Client: What is the target, and where does the antibody sit on it?

Consultant: It is the FAD assembly factor SdhE from Hyphomicrobiales, possibly just one domain of it. The starting Fv covers a stretch of loops and short helices, plus part of a neighboring helix. All structures and binding changes here are a model's predictions, not observations.

Client: The target reads: MNMRDCNVTTPADRDSTPADESRRRKLGFRCWHRGTREMDLLLGRFADANLAAMSDAEVAELERLVEAPDPELFGWIAGTRPVPANYDTPMLAAIRDFHRRHPVSGAI

The starting Fv, with its heavy chain (HC) and light chain (LC) each numbered sequentially, is: VH: EVQLVESGGGLVQPGGSLRLSCAASGFTISSPAMHWVRKAPGKGLEWVARIYASSGTTRYADSVKGRFTISADTSKNTAYLQMNSLRAEDTAVYYCSRSPSYFEFALEYWGQGTLVTVSS VL: DIQMTQSPSSLSASVGDRVTITCRASQDIELELAWYQEKPGKAPKLLIYSADTLQSGVPSRFSGSRSGTDFTLTISSLQPEDFATYYCQQVKWYPLTFGQGTKVEIK

The predicted pose of the binder on its target:
């Protein structure tokens, strides 16, 4: 069951604060509410599996990455557009890897 | 205090190899992007390569692709540039540098450089 | 590759002068441009990033601006320690190309 490999976990080395929890909930909401099914699934599933365990630096990286226009971001994730240097980051690589391992069309 | 110290430069014949080291202190190289930049005699600055040590992802200038390899050892807090199949045009002072982790690729800290001379 | 064309290649100016160096990108790079100062025998030093943001510890006489693909570094009142070569660098697209440099000489 490929989709069941994704678990939400708490951050490993960090006590959460109310502001921290609010920030992460807002980011998760932004990832699920992109306006197309494809983008919702690409970002939302990734966020569900990974966001709770991210460091503050990783959260900041994801926040910046999702500011990019969805046609650009989709093209970067799919490999159909060149990636600008400032978005060619470990977070983008992690999203690509997540969807390689957990494809949306998996029936299981 | 952030410091970057390059070493490993020297004189080498065309076709030879050298490994440059960039020892970092005052920060952990696992967070920022680490870069190599070179300055050939009488020429300007040329960006060579970049690594994120946290993921191992790399990028290279076309002039060095396939010949140079950037790497990092987080346990030694050191970045490396393995230079193979060296050519005369690779003669330069090689600097390592650090940019912020993400979204700001300006090179905020630089080492003092190490000279590589490729000559028959 | 994005070409960064700097002008002038060199200039001479007196202490107190306003100095302007320009850099033109061959393609749109938005605000992803940095300025560096290089002195003989020293590594480059970051002055400006994001086209117009002053790096910490850099004197306020340095400023940057953008108009489309044209970028400008300005030194409002040149000081003796500002004798150096100045480079722009675009950081939008790989390879992260530099301009050819502008040598500023104090007369």
């Amino acid at each position: 069951m490929n989709m069941r490999d994704c678990n939400v976990t708490t951050p490993a080395d960090r006590d959460s604060t109310p502001a921290d929890e609010s920030r992460r909930r807002k980011l998760g909401f932004r990832c699920w509410h992109r306006g197309t099914r494809e983008m919702d699934l690409l970002l939302g599933r990734f966020a569900d599996a990974n966001l709770a365990a991210m460091s503050d630096a990783e959260v900041a990286e994801l926040e910046r990455l999702v500011e990019a226009p969805d046609p650009e971001l989709f093209g970067w994730i799919a490999g159909t557009r060149p990636v600008p240097a400032n978005y060619d980051t470990p977070m983008l690589a992690a999203i690509r890897d997540f969807h390689r391992r957990h494809p949306v069309s998996g029936a299981i | 205090e952030v410091q970057l110290v390059e070493s490993g430069g020297g004189l080498v014949q065309p076709g030879g190899s050298l490994r440059l080291s960039c020892a970092a202190s005052g920060f952990t190289i696992s967070s920022p992007a680490m870069h190599w930049v070179r300055k050939a005699p009488g020429k300007g600055l040329e960006w060579v390569a970049r690594i994120y040590a946290s993921s191992g992802t790399t990028r290279y200038a076309d002039s060095v692709k396939g010949r140079f390899t950037i790497s990092a050892d987080t346990s030694k807090n050191t970045a490396y540039l393995q230079m193979n199949s060296l050519r005369a045009e690779d003669t330069a002072v090689y600097y390592c540098s650090r940019s912020p982790s993400y979204f700001e690729f300006a090179l905020e800290y630089w080492g003092q450089g190490t000279l590589v001379t490729v000559s028959s | 590759d994005i070409q960064m064309t700097q002008s002038p290649s060199s200039l001479s100016a007196s202490v107190g002068d306003r100095v302007t160096i320009t850099c033109r990108a061959s393609q749109d790079i938005e605000l992803e441009l940095a300025w560096y100062q290089e002195k003989p025998g020293k590594a480059p030093k970051l002055l400006i990033y994001s086209a117009d943001t002053l790096q910490s510890g850099v004197p306020s006489r340095f400023s940057g601006s953008r108009s489309g693909t044209d970028f400008t570094l300005t030194i409002s009142s040149l000081q003796p320690e500002d004798f150096a070569t100045y480079y722009c660098q675009q950081v939008k697209w790989y390879p992260l190309t530099f301009g050819q440099g502008t040598k500023v000489e104090i007369k």

What happens with Y to N at position 52 of the HC?

Consultant: Y52, in CDR-H2, lies against target T89 and P90. Predicted affinity falls, and the complex can no longer be placed reliably. Aromatic rings stack well on proline, and a small amide probably cannot replace that surface.

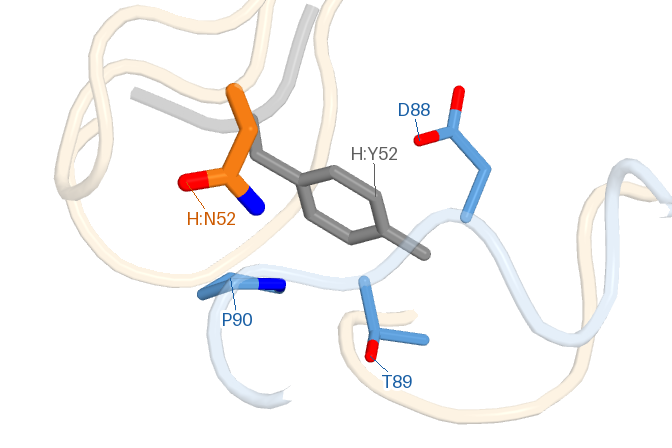
HC Y to N at position 52 near target D88, T89 and P90, with the old side chain gray, the new one orange and target residues blue. Here and below, any dashes link polar atoms that lie close in one sampled model; the description keeps to bonds found in a majority of the models.

Client: And Y to G at HC position 102, with Y to T at LC position 94?

Consultant: Y102, in CDR-H3, hydrogen-bonds to target E61 and touches T89 and P90. Y94, in CDR-L3, rests on target A85 and D88. The pair is predicted to be damaging, and its structure is uncertain. Both rings go at once, so neither takes the blame alone.

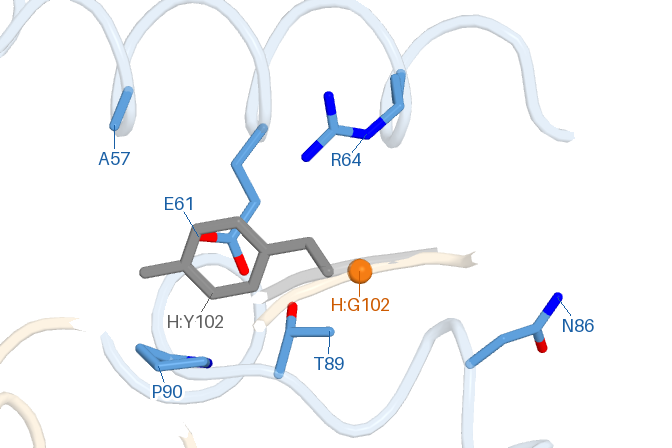
HC Y to G at position 102, with target E61, T89 and P90.

Client: What about Y to A at HC position 102 alone?

Consultant: That removes the same ring and its bond to E61, and is predicted to be tolerated. The Fv settles differently, with alanine still touching target E61 and T89. The tyrosine seems dispensable in this setting.

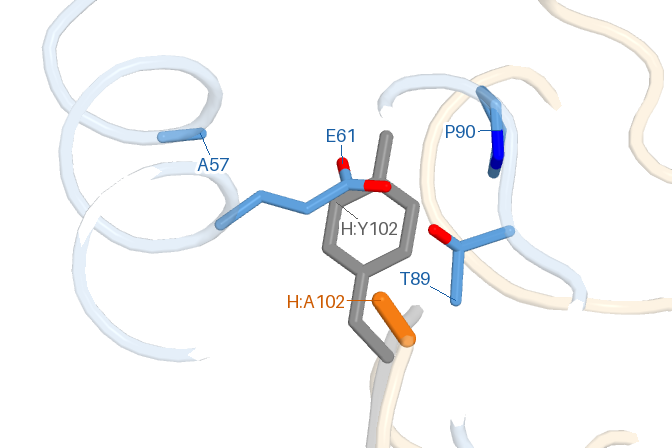
HC Y to A at position 102, with target E61, T89 and P90.

Client: P to R at HC position 100?

Consultant: This CDR-H3 proline makes no lasting contact, and predicted affinity holds level. Arginine finds no partner either, which may explain it, although the Fv moves and HC R50 gains a hydrogen bond to the backbone of target D88.

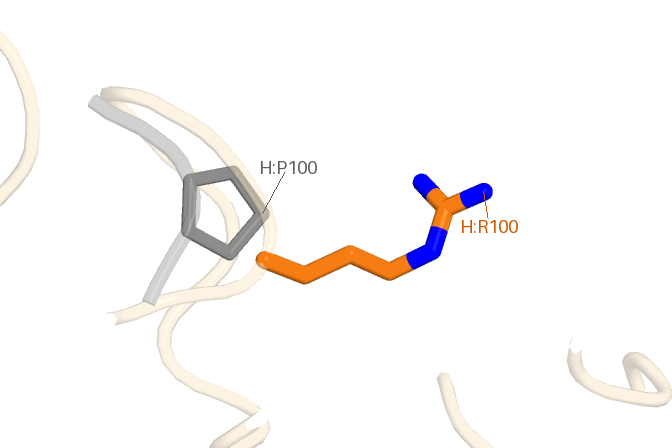
HC P to R at position 100, the old binder overlaid on the new pose, with no target residue near enough to draw.

Client: L to V at LC position 96?

Consultant: L96 only grazes target A85. The change is predicted to be neutral. Valine grazes it too, so little seems to depend on the extra carbon.

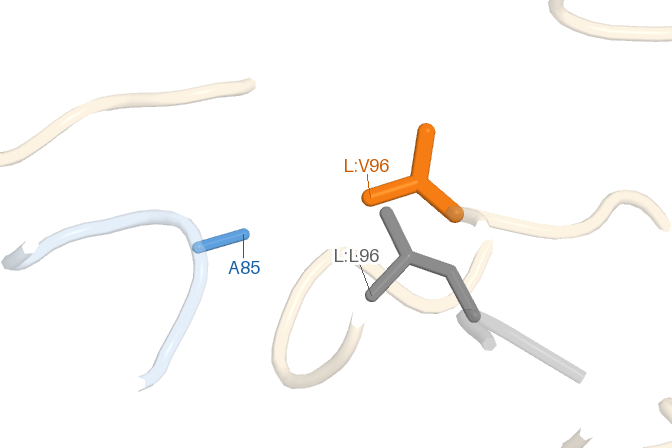
LC L to V at position 96, beside target A85.

Client: F to S at HC position 103, with K to V at LC position 92?

Consultant: F103 leans on target E61, R64 and Y87. K92 touches target P84 and shares a backbone hydrogen bond with A85. This is a predicted loss, with no dependable structure. Serine offers less surface, and branched valine might disturb the backbone pairing, but the effects cannot be separated.

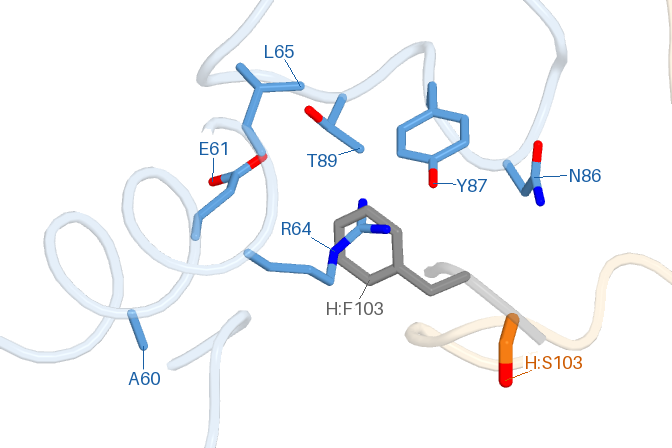
HC F to S at position 103, with target E61, R64 and Y87.

Client: F to M at HC position 105?

Consultant: F105, in CDR-H3, sits against target A85. Predicted affinity rises, and this variant becomes the running best. Methionine keeps that contact as the Fv repositions. A flexible hydrophobic chain may fit there more easily than a rigid ring, though the contacts alone do not explain the gain.

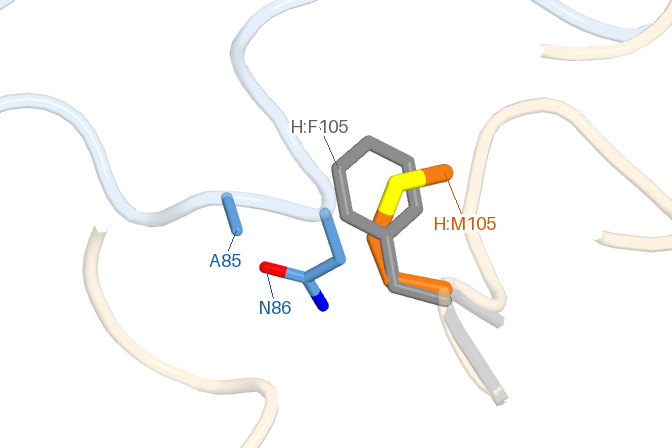
HC F to M at position 105, the old binder overlaid on the new pose, with target A85 and N86.

Client: On that background, Y to S at HC position 109, with Y to L at LC position 94?

Consultant: Y109 has no steady contact, while Y94 meets target A85 and D88. Together the changes are predicted to destabilize the complex. Leucine reaches only A85, and HC Y102 leaves target T89 as the Fv moves. New hydrogen bonds from HC R50 to the target backbone, and contact between HC M105 and target N86, apparently do not compensate.

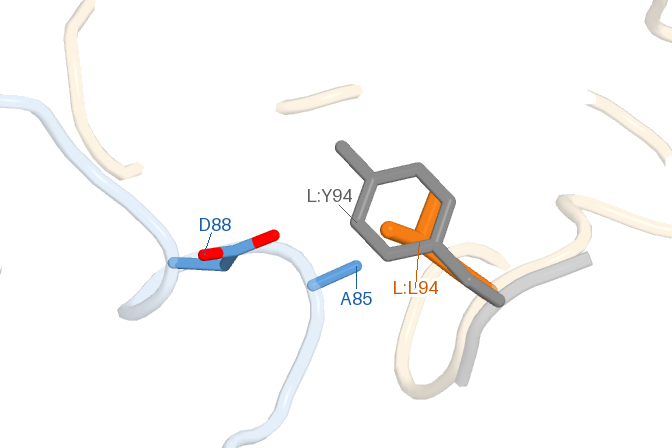
LC Y to L at position 94, with target A85 and D88.

Client: E to D at HC position 108?

Consultant: E108 just brushes target R4. Predicted affinity is essentially unchanged. The shorter acid loses that touch, probably too faint to matter, while HC M105 reaches target N86 in an adjusted pose.

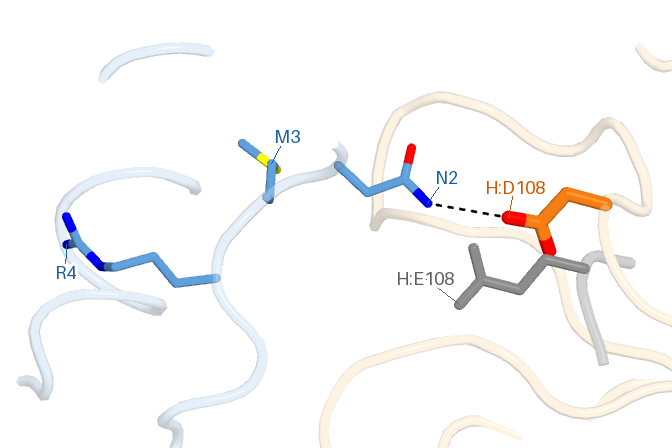
HC E to D at position 108, near target N2, M3 and R4.

Client: R to S at position 59 and Y to K at position 109, both in the HC?

Consultant: R59 forms a salt bridge with target D88, though it also lies near the like-charged target R96. Y109 stays off the target. The result is a predicted loss. Neither new residue engages, and HC Y102 slips off target T89. The missing salt bridge is a plausible cause, but is not isolated.

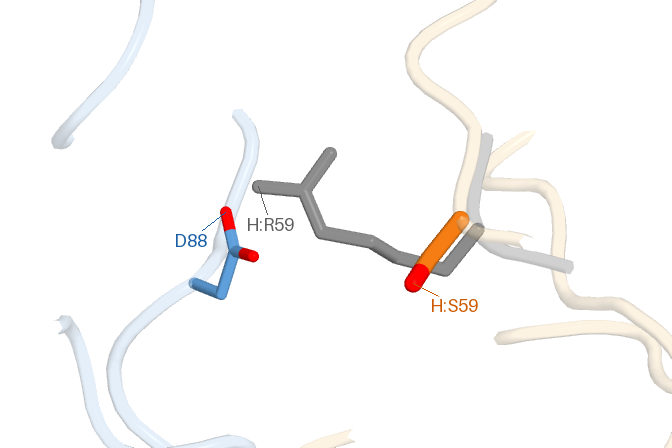
HC R to S at position 59, with target D88.

Client: E to Y at position 108 and Y to N at position 109, again in the HC?

Consultant: Their only contact is the light one between E108 and target R4. Predicted affinity falls. Neither replacement holds the target, and the displaced Fv loses contact from HC Y102 to target T89 and from HC F103 to target Y87. Every variant that replaces Y109 loses that T89 contact, so it may support CDR-H3, although it is never changed alone.

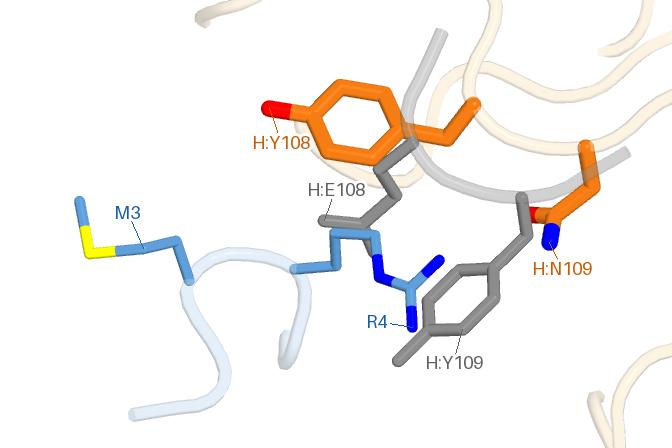
HC E to Y at position 108 and Y to N at position 109, near target M3 and R4.

Client: Y to Q at HC position 52, with Y to I at HC position 102?

Consultant: Both tyrosines touch target T89 and P90, and Y102 also touches E61. The combination is predicted to be damaging, and no trustworthy arrangement emerges. Given the earlier single changes, position 52 is the likelier culprit.

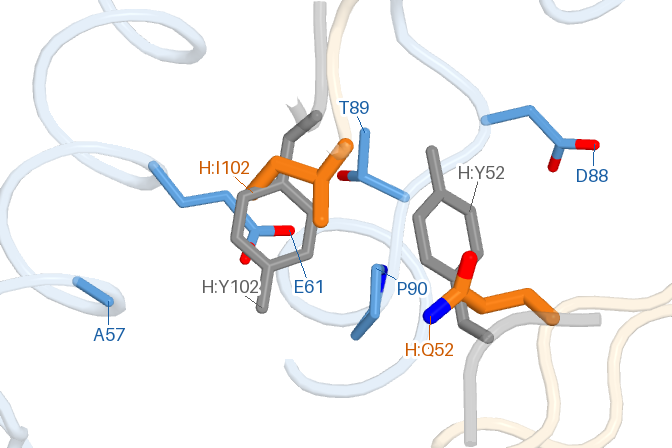
HC Y to Q at position 52 and Y to I at position 102, with target E61, T89 and P90.

Client: T to Y at HC position 57, with L to F at HC position 107?

Consultant: T57, in CDR-H2, skims target A93, and L107 has no regular partner. This is a predicted gain, and both changes join the running best. Y57 lies across target D88, T89, P90 and A93, and hydrogen-bonds to D88 and R96. As the Fv resettles, HC R50 bonds to the D88 backbone and HC M105 reaches target N86. Tyrosine's ring and hydroxyl seem suited to this mixed surface, but F107, though off the target, may contribute indirectly.

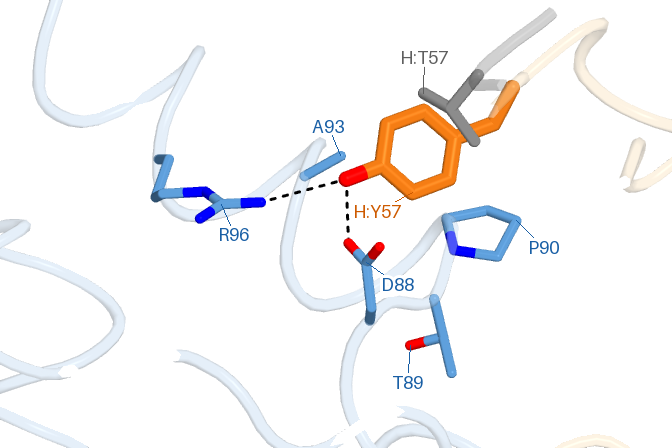
HC T to Y at position 57, with target D88, T89, P90, A93 and R96.

Client: From there, Y to D at HC position 52?

Consultant: Y52 still covers target T89 and P90, and predicted affinity falls sharply. Aspartate keeps only P90. The salt bridge from HC R50 to target D88 breaks, and HC Y102 and M105 lose target E61 and A85, respectively. An acid near D88 probably compounds the loss of the ring.

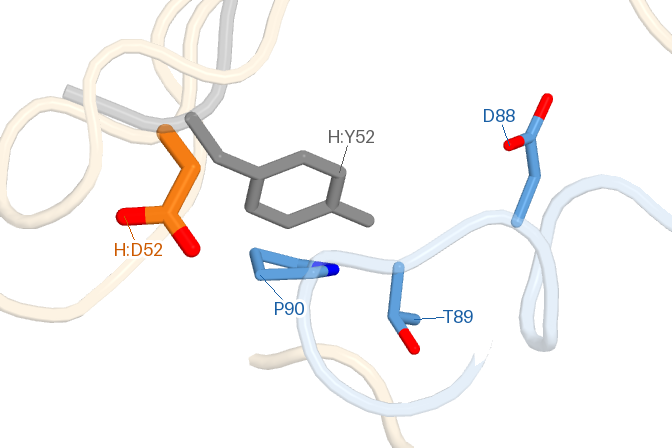
HC Y to D at position 52, with target D88, T89 and P90.

Client: And Y to R at the same position?

Consultant: It gives up the same ring on T89 and P90, and brings a large predicted loss, with the binding geometry unresolved. Neutral, acidic and basic replacements all fare poorly, suggesting that the aromatic surface matters more than charge.

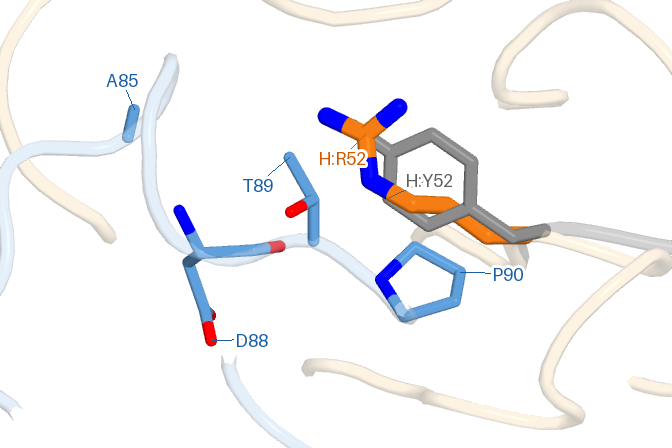
HC Y to R at position 52, overlaid on the earlier design's pose, with target D88, T89 and P90.

Client: F to Q at HC position 103?

Consultant: In the running best, F103 rests against target R64 and Y87. The change is predicted to stabilize the complex greatly, and is kept. The Fv reorients, and Q103 lies along target R4, hydrogen-bonding to its backbone, while its own backbone bonds to target N86. HC Y102 now touches target R64 and L65 and hydrogen-bonds to E61. The amide probably anchors the target's N-terminal loop as phenylalanine cannot, while freeing room for Y102.

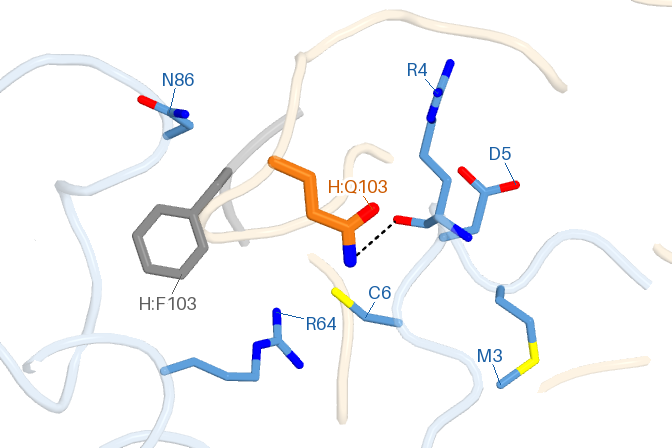
HC F to Q at position 103, the old binder overlaid on the new pose, with target R4, R64 and N86.

Client: Which design is best overall?

Consultant: That last variant, with a confidently modelled interface and a large predicted gain over the start. It carries four HC changes: T to Y at position 57, F to Q at position 103, F to M at position 105 and L to F at position 107.

Its sequence is: VH: EVQLVESGGGLVQPGGSLRLSCAASGFTISSPAMHWVRKAPGKGLEWVARIYASSGYTRYADSVKGRFTISADTSKNTAYLQMNSLRAEDTAVYYCSRSPSYQEMAFEYWGQGTLVTVSS VL: DIQMTQSPSSLSASVGDRVTITCRASQDIELELAWYQEKPGKAPKLLIYSADTLQSGVPSRFSGSRSGTDFTLTISSLQPEDFATYYCQQVKWYPLTFGQGTKVEIK

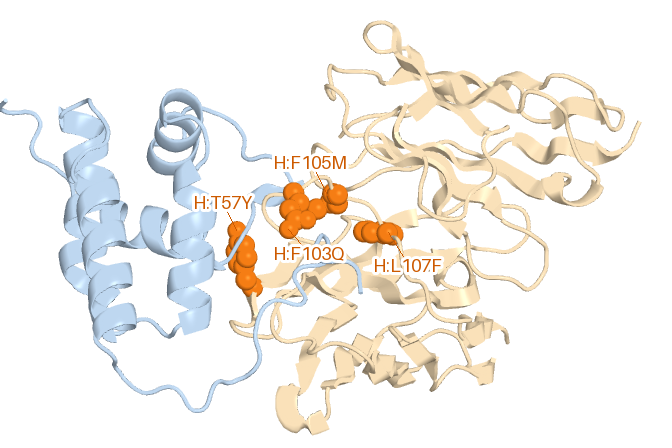
The final complex, with the target pale blue, the binder pale orange and the changed side chains as orange spheres.

Client: So what does this target want from a binder?

Consultant: The predictions favor aromatic cover for target T89 and P90 from HC Y52 and Y57, and positive charge at HC R50 and R59 to meet target D88. Along target P82 to N86, they favor flexible HC M105, with LC K92, W93 and Y94 retained.

At HC position 103 they favor a glutamine that can bond to the target's N-terminal loop, where HC R98 also pairs with target D5 and HC E108 with target N2. HC Y102, replaceable by alanine early on, ends up well seated against target E61, R64 and L65.

Above all, avoid polar or charged replacements for HC Y52. Be cautious with HC R59, HC Y109 and LC Y94 too, although their predicted losses come only from paired changes.